Interviewer: The target is a bacterial DUF4365 domain-containing protein, possibly just one domain of it: MHANDRKARFSLAYINAVAACAGFDVVEPKVDIDSVDGMLIAHRGRRPRLEFQAKATARDVVGDEVVTFPLSLKNYDDLRMDVIVPRLLILVVLPQREEDWLTHGEDALILRHCGYWHSLAGASERENSARVTVHIPRAQRFTPEMLRTMMSWIDAKGCL

The starting binder is a 64-residue minibinder: SLEAMYRRALAQLEEKQRRADREGESERRRQTIKAMLAFVDEQKGKVSIETAVGGLQFFLQLLR

In silico complex, binder last:
């Protein structure tokens, strides 16, 4: 398995761990047509849904206040569209060395380092570029509590 | 600090409400912002300050 494929699988594992702790299911589409790697699913309430594109990077992208990431124009355009089911970019920042991604012992399993979420809904069109650099607020950590909060809002409001 | 970020983000959402009222934006948009502010208020004290900031950032991103 190529290193980029291992990064992608590890980032999905990270997202699945957070979803499990939040009490949500994750489904993965069989085809990747519109930049959706998975959907977060509630099995209670009004059954809120949340779609995501997962990205992984081992690069030094975490600044003091923002995390930066170059997104393909296709991914940017797909994630900024006005859609019924909300969509997130989820960026999982990994250690440079693969052996540091996961530390395990009898007391803990540590997945390094952190996932960050971002909504691009309604973001401006970008022209003359194959890549769009997105600036993710560093405070937007993809935690179980944050995920539950987003899903509670979606549950309360539906397709507003 | 997270407290300062919370106050700034809340002020931005409140300004979007005032602008929507002043500029006669759609009823749907005005009601959405009103519901977002009510949700933020209901969540106060029930979630960590980090999550409260995240919730406001989520709303500001959804509103553009």
């Amino acid at each position: 398995m190529h290193a980029n494929d291992r990064k992608a699988r590890f980032s999905l594992a990270y997202i699945n761990a957070v979803a499990a702790c939040a009490g949500f299911d994750v489904v993965e589409p069989k085809v990747d047509i519109d930049s959706v790697d998975g959907m977060l699913i509630a099995h209670r309430g009004r059954r809120p849904r949340l779609e995501f594109q997962a990205k992984a990077t081992a690069r030094d992208v975490v600044g003091d206040e923002v995390v930066t990431f170059p997104l393909s124009l296709k991914n940017y355009d797909d994630l900024r569209m006005d859609v019924i089911v909300p969509r997130l970019l989820i960026l999982v920042v990994l250690p440079q060395r693969e052996e540091d991604w996961l530390t395990h012992g009898e007391d803990a399993l540590i997945l390094r380092h952190c996932g960050y979420w971002h909504s691009l809904a309604g973001a401006s069109e970008r022209e003359n570029s194959a890549r769009v650099t997105v600036h993710i607020p560093r405070a937007q950590r993809f935690t179980p509590e944050m995920l539950r909060t987003m899903m509670s809002w979606i549950d309360a409001k539906g397709c507003l | 600090s997270l407290e300062a970020m919370y106050r700034r983000a809340l002020a931005q959402l409140e300004e979007k409400q005032r602008r929507a009222d002043r500029e006669g934006e759609s009823e749907r948009r005005r009601q959405t912002i009103k519901a977002m502010l009510a949700f933020v208020d209901e969540q106060k004290g029930k979630v960590s300050i980090e999550t409260a900031v995240g919730g406001l950032q989520f709303f500001l991103q959804l509103l553009r």

Where do they meet?

Designer: The binder's second and third helices lie against a helical stretch of the target, from Glu145 to Trp153, and reach nearby strands and loops around Trp117 and Gln140. All structures and binding effects here are computed, not measured.

Interviewer: Binder Met36, in helix 2, rests on target Trp153. If we swap in M36L, does the binder hold on any differently?

Designer: Yes, it is predicted to lose much of its hold. Leucine still meets Trp153, but the binder shifts, gaining contact with target Leu160 while its Phe39 leaves target Thr149. A branched side chain may fit less easily than flexible methionine.

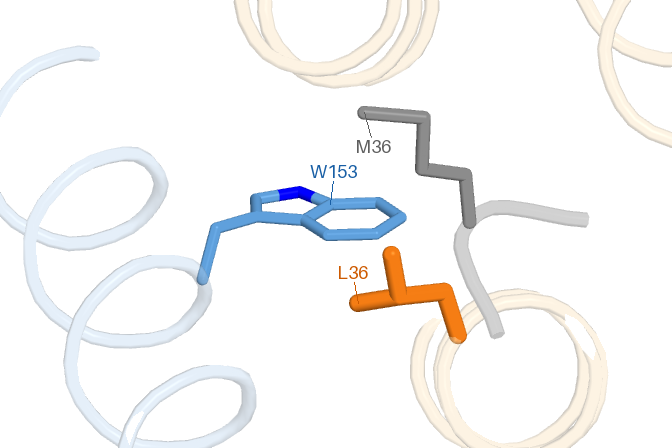
M36L beside target Trp153, with the old side chain gray, the new one orange and target residues blue. Only one of the repeated predictions is pictured each time, with dashes for its possible hydrogen bonds; the text goes by what most predictions agree on, which may be fewer bonds.

Interviewer: Binder Gln43, also in helix 2, grazes target Thr149. What's the likely effect of Q43M?

Designer: Likely no real change. Methionine finds no lasting partner, so this position seems peripheral. The parent sequence, our best so far, stays.

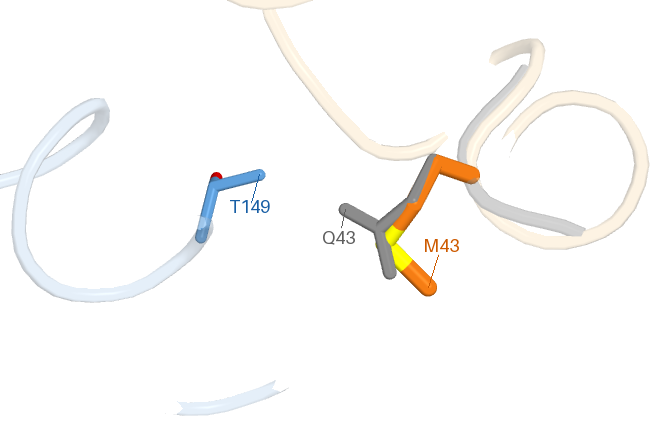
Q43M near target Thr149.

Interviewer: Arg64, the binder's final residue, lies against target Gly122. Could R64L cost some grip?

Designer: Yes, the modelled grip loosens. Leucine keeps that contact, but the target's exposed loop backbone may prefer a long, polar neighbor.

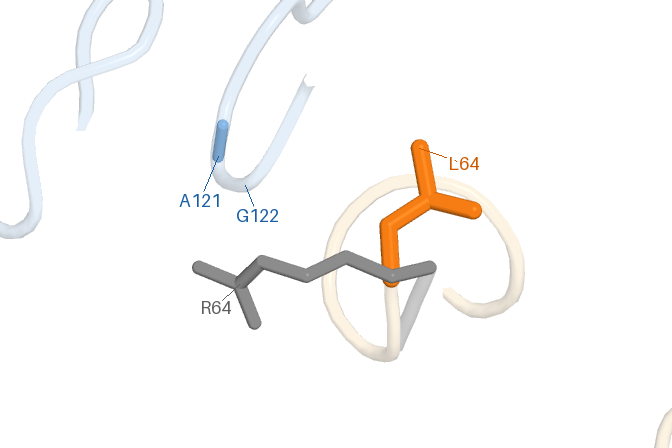
R64L near target Ala121 and Gly122.

Interviewer: In binder helix 3, Gly54 skims target Trp117 and Met146, and Phe59 leans on Trp153. Do G54V and F59Y together change the hold?

Designer: Yes, the predicted hold is far weaker. Val54 meets target Ala139, Gln140 and Met146, and Tyr59 hydrogen-bonds to Trp153, but the binder moves and its Ala35 and Met36 leave Trp153. Added bulk may displace it, though I can't separate the substitutions.

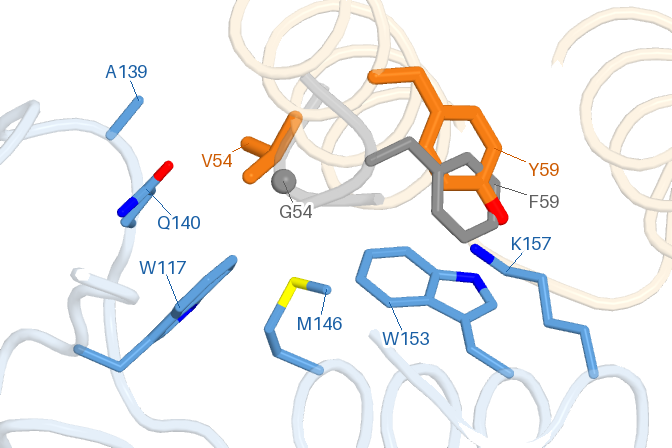
G54V and F59Y among target Trp117, Ala139, Gln140, Met146 and Trp153.

Interviewer: In that helix, Thr51 hydrogen-bonds to target Glu145 and touches Met146 and Thr149, while Gly55 brushes Met146. What's the likely effect of T51K with G55Y?

Designer: Likely a large loss in binding. The mutant has no reliable placement on the target. Either bigger side chain could crowd the closely approaching helices.

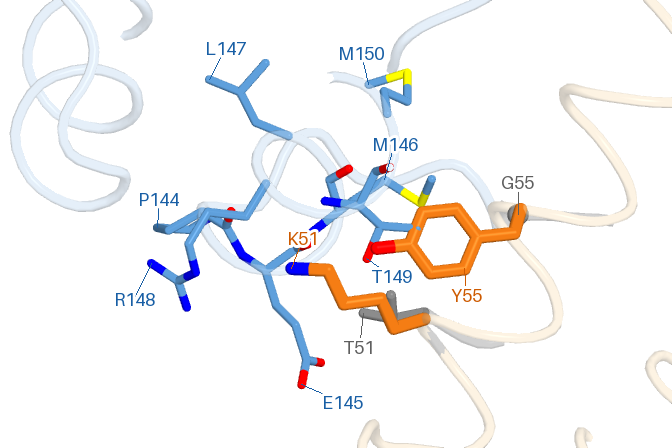
T51K and G55Y laid onto the parent's pose, near target Glu145, Met146 and Thr149.

Interviewer: Binder Phe39, in helix 2, covers target Thr149, Ser152 and Trp153. Could F39L cost some grip?

Designer: Yes, the predicted grip loosens sharply, and the binding arrangement becomes uncertain. Leucine is hydrophobic too, but probably lacks the breadth to span this patch.

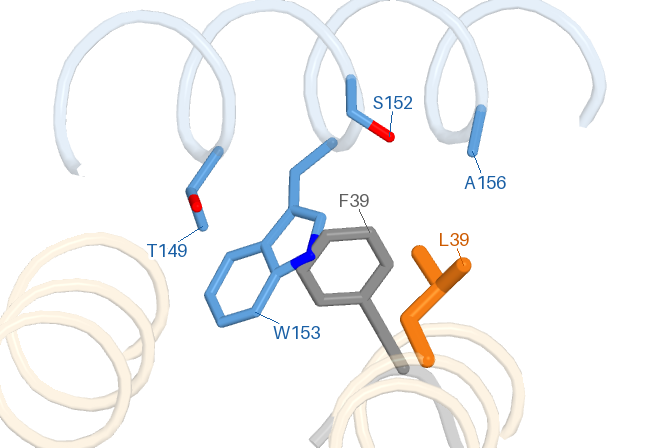
F39L beside target Thr149, Ser152 and Trp153.

Interviewer: Binder Gln57, in helix 3, sits against target Gln140. With Q57N, does the hold change?

Designer: Yes, it is expected to weaken. Asparagine hydrogen-bonds to Gln140, but binder Gln61 loses its bonds to that residue and the Ser119 backbone, bonding to Ala121's backbone instead. The shorter amide seems to disturb its neighbor's network.

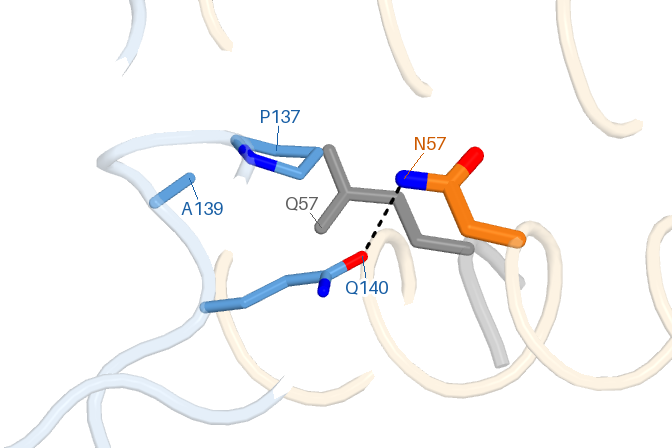
Q57N near target Pro137, Ala139 and Gln140.

Interviewer: Val47, in the binder loop before helix 3, touches target Glu145. What's the likely effect of V47Y?

Designer: Likely a large loss, with no dependable bound structure. A big ring might disrupt the turn where binder Ser48 hydrogen-bonds to Glu145.

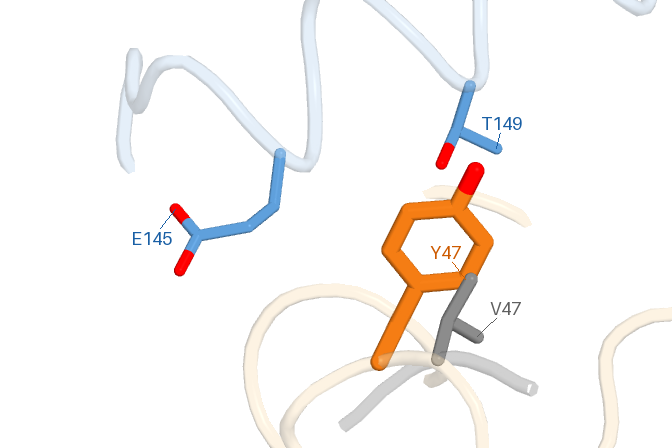
V47Y near target Glu145 and Thr149.

Interviewer: Binder Glu50, early in helix 3, forms a salt bridge with target Arg141. Could E50Y cost some grip?

Designer: Yes, a great deal in the prediction, which leaves the binder's position unresolved. Tyrosine has no negative charge to pair with arginine, a plausible cause.

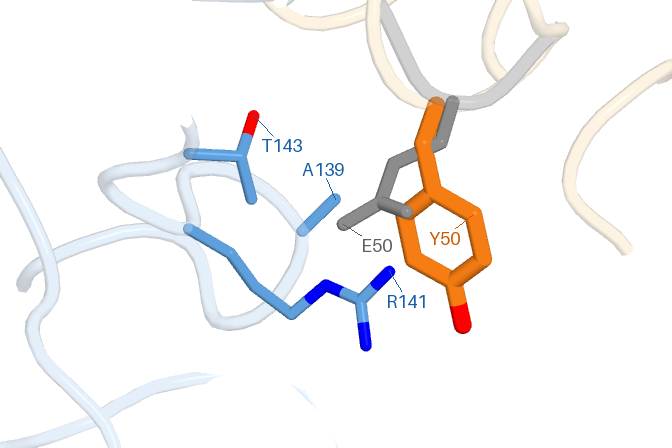
E50Y near target Ala139, Arg141 and Thr143.

Interviewer: Binder Leu62, late in helix 3, lightly touches target Ser119, Ala121 and Trp153. Does L62P alter the hold?

Designer: Yes, the computed hold falls steeply, and no trustworthy complex emerges. Proline lacks a backbone NH and probably distorts the helix end carrying binder Gln61.

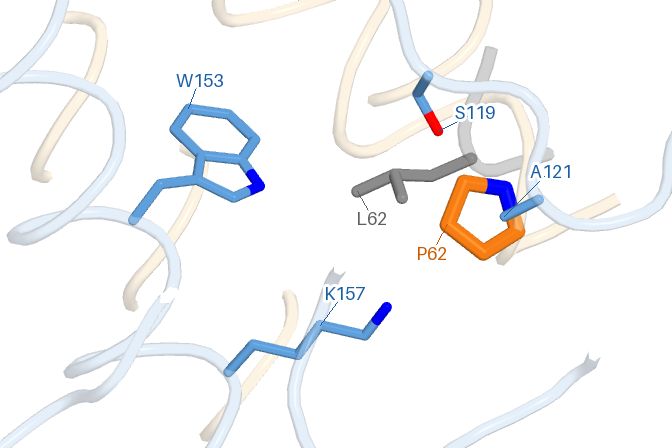
L62P near target Ser119, Ala121 and Trp153.

Interviewer: Back to binder Phe39, over target Thr149, Ser152 and Trp153. What's the likely effect of F39S?

Designer: Likely a large loss. Serine retains only the Trp153 contact. Taken with the leucine mutant, this suggests the site needs a broad ring.

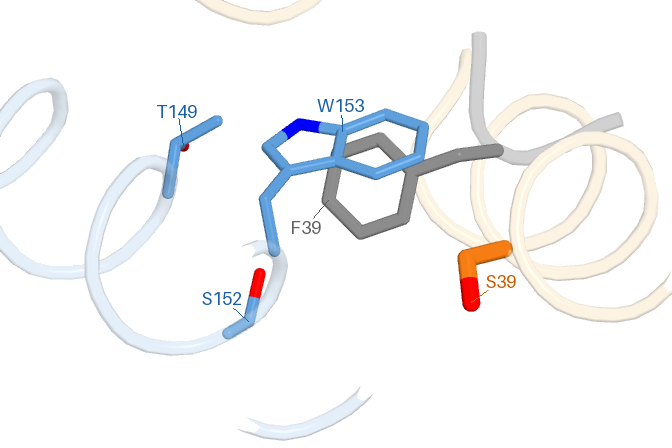
F39S beside target Thr149, Ser152 and Trp153.

Interviewer: Binder Met5, in helix 1, contacts target Ala139, and Met36 contacts Trp153. Could M5I with M36E cost some grip?

Designer: Yes, the predicted grip is far looser, without a credible docking arrangement. A charge against tryptophan's nonpolar face could be costly, but Ile5 may contribute too.

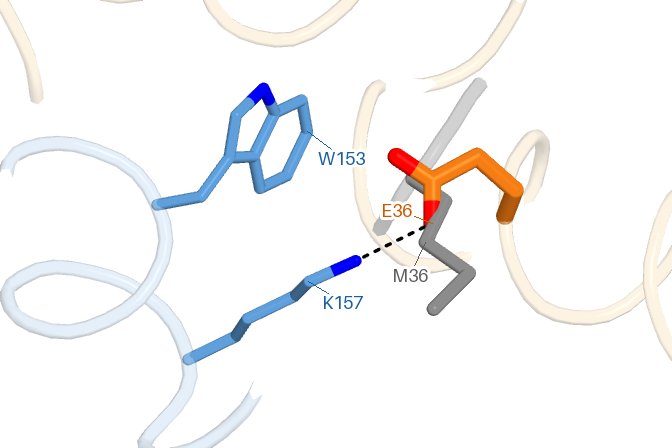
M36E near target Trp153 and Lys157.

Interviewer: Binder Leu2, in helix 1, has no persistent contact with the target. If we swap in L2Y, is the hold any different?

Designer: Yes, it is predicted to hold on better, and this becomes the parent sequence. Tyrosine only grazes target Ala139, so the contacts don't really explain the gain.

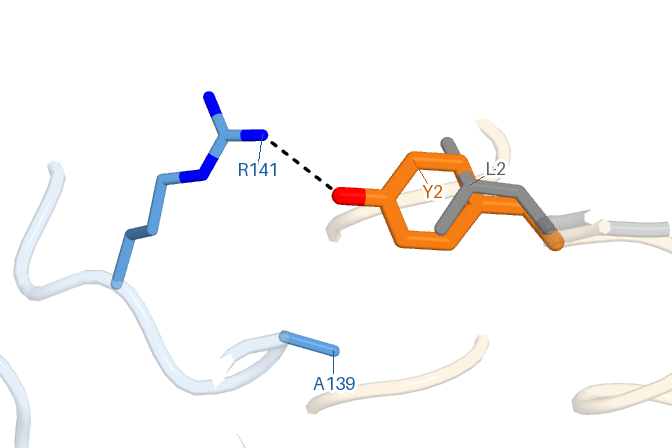
L2Y near target Ala139 and Arg141.

Interviewer: Binder Phe58, in helix 3, nestles against target Trp117 and Met150. What's the likely effect of F58W?

Designer: Likely a gain in binding, and it joins Tyr2 in the parent sequence. Tryptophan keeps both contacts and also reaches target Trp153 and Ile154. The larger ring probably fills this hydrophobic pocket more completely.

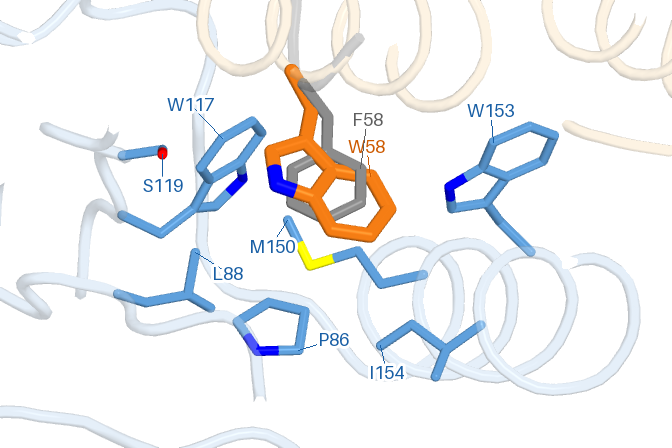
F58W among target Trp117, Met150, Trp153 and Ile154.

Interviewer: In this parent, Met36 touches target Trp153 and Leu160. Binder Arg64 hydrogen-bonds to the backbone of target Ser119 and Ala121 and lies along Gly122 and Ala123. Could M36Y with R64I cost some grip?

Designer: Yes, the modelled grip loosens greatly. Tyr36 keeps Trp153 but not Leu160, while Ile64 loses the hydrogen bonds and just brushes Gly122. Leucine at either position alone also scores as a loss, so both substitutions may contribute.

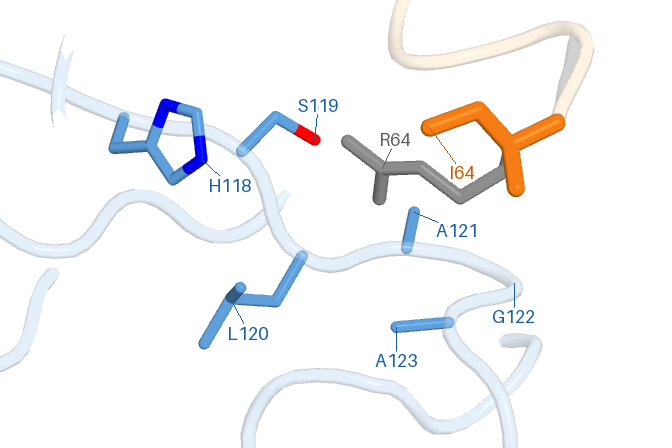
R64I beside the target loop from Ser119 to Ala123.

Interviewer: In binder helix 3, Ala52 has no regular target contact, and Gly55 skims target Met146. Do A52L and G55L together change the hold?

Designer: Yes, the predicted hold improves, and both enter the parent sequence. Leu55 settles against target Thr149, while Leu52 stays off the interface. Binder Met5 leaves target Ala139, and Arg64 loses its bond to Ser119. Better packing or a steadier helix could outweigh those losses, but neither substitution can be credited alone.

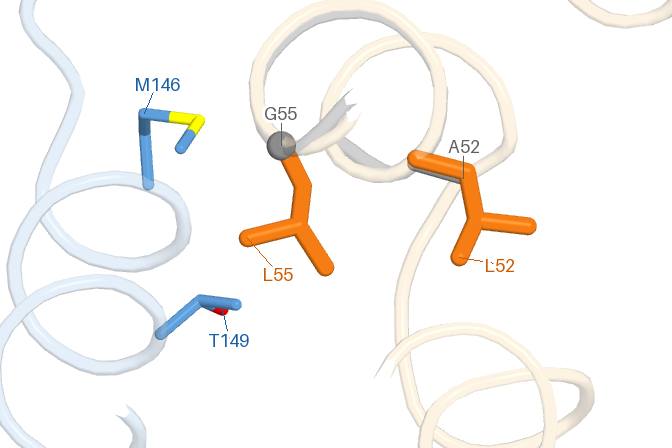
G55L and A52L near target Met146 and Thr149.

Interviewer: Binder Glu50 still pairs with target Arg141. What's the likely effect of E50W?

Designer: Likely a large loss, with no convincing placement. As with tyrosine, a bulky neutral ring removes the salt bridge, and either lost charge or crowding could be responsible.

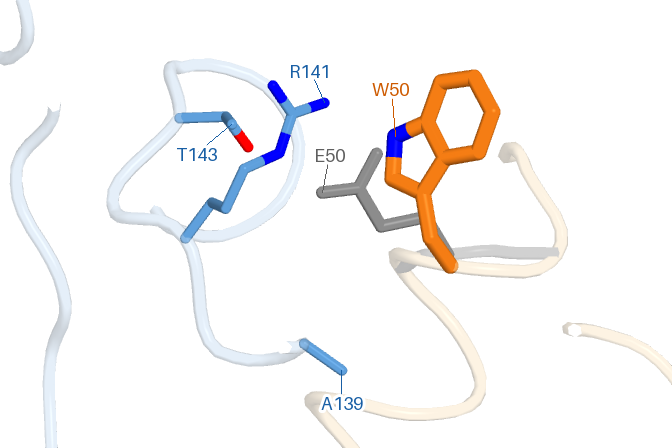
E50W laid onto the parent's pose, near target Ala139, Arg141 and Thr143.

Interviewer: Which design comes out best?

Designer: The one carrying L2Y, A52L, G55L and F58W. It is predicted to bind far better than the start, with a confidently modelled interface: SYEAMYRRALAQLEEKQRRADREGESERRRQTIKAMLAFVDEQKGKVSIETLVGLLQWFLQLLR

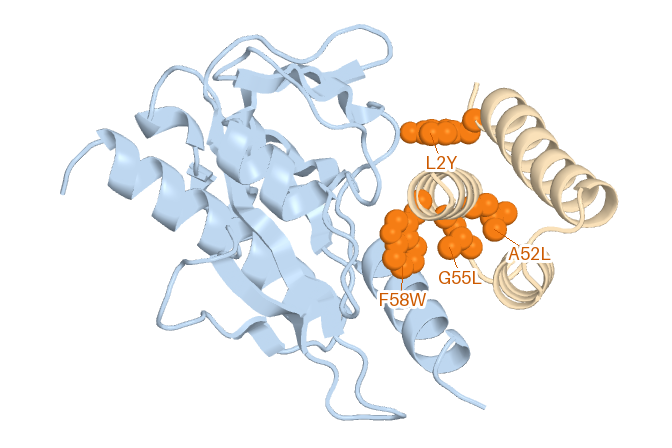
The final complex, with the target pale blue, the binder pale orange and side chains that differ from the start as orange spheres.

Interviewer: What does this target want from a binder?

Designer: The predictions favor hydrophobic cover around target Trp153 and Met150: tryptophan at binder position 58, phenylalanine at 39 and flexible methionine at 36, with Phe59 alongside. They also favor Tyr2, for unclear reasons, and leucines at 52 and 55 as a pair.

Around that core, they favor keeping the polar contacts. Binder Glu50 pairs with target Arg141, Ser48 and Thr51 bond to Glu145, Gln57 and Gln61 meet Gln140, and Arg64 bonds to the loop backbone near Ala121.

They argue against shrinking binder residues 39 or 57, putting bulky rings at 47 or 50, placing proline at 62, or making 64 hydrophobic. A new hydrogen bond is no guarantee of a predicted gain when it comes with a shifted binder or a disturbed neighbor.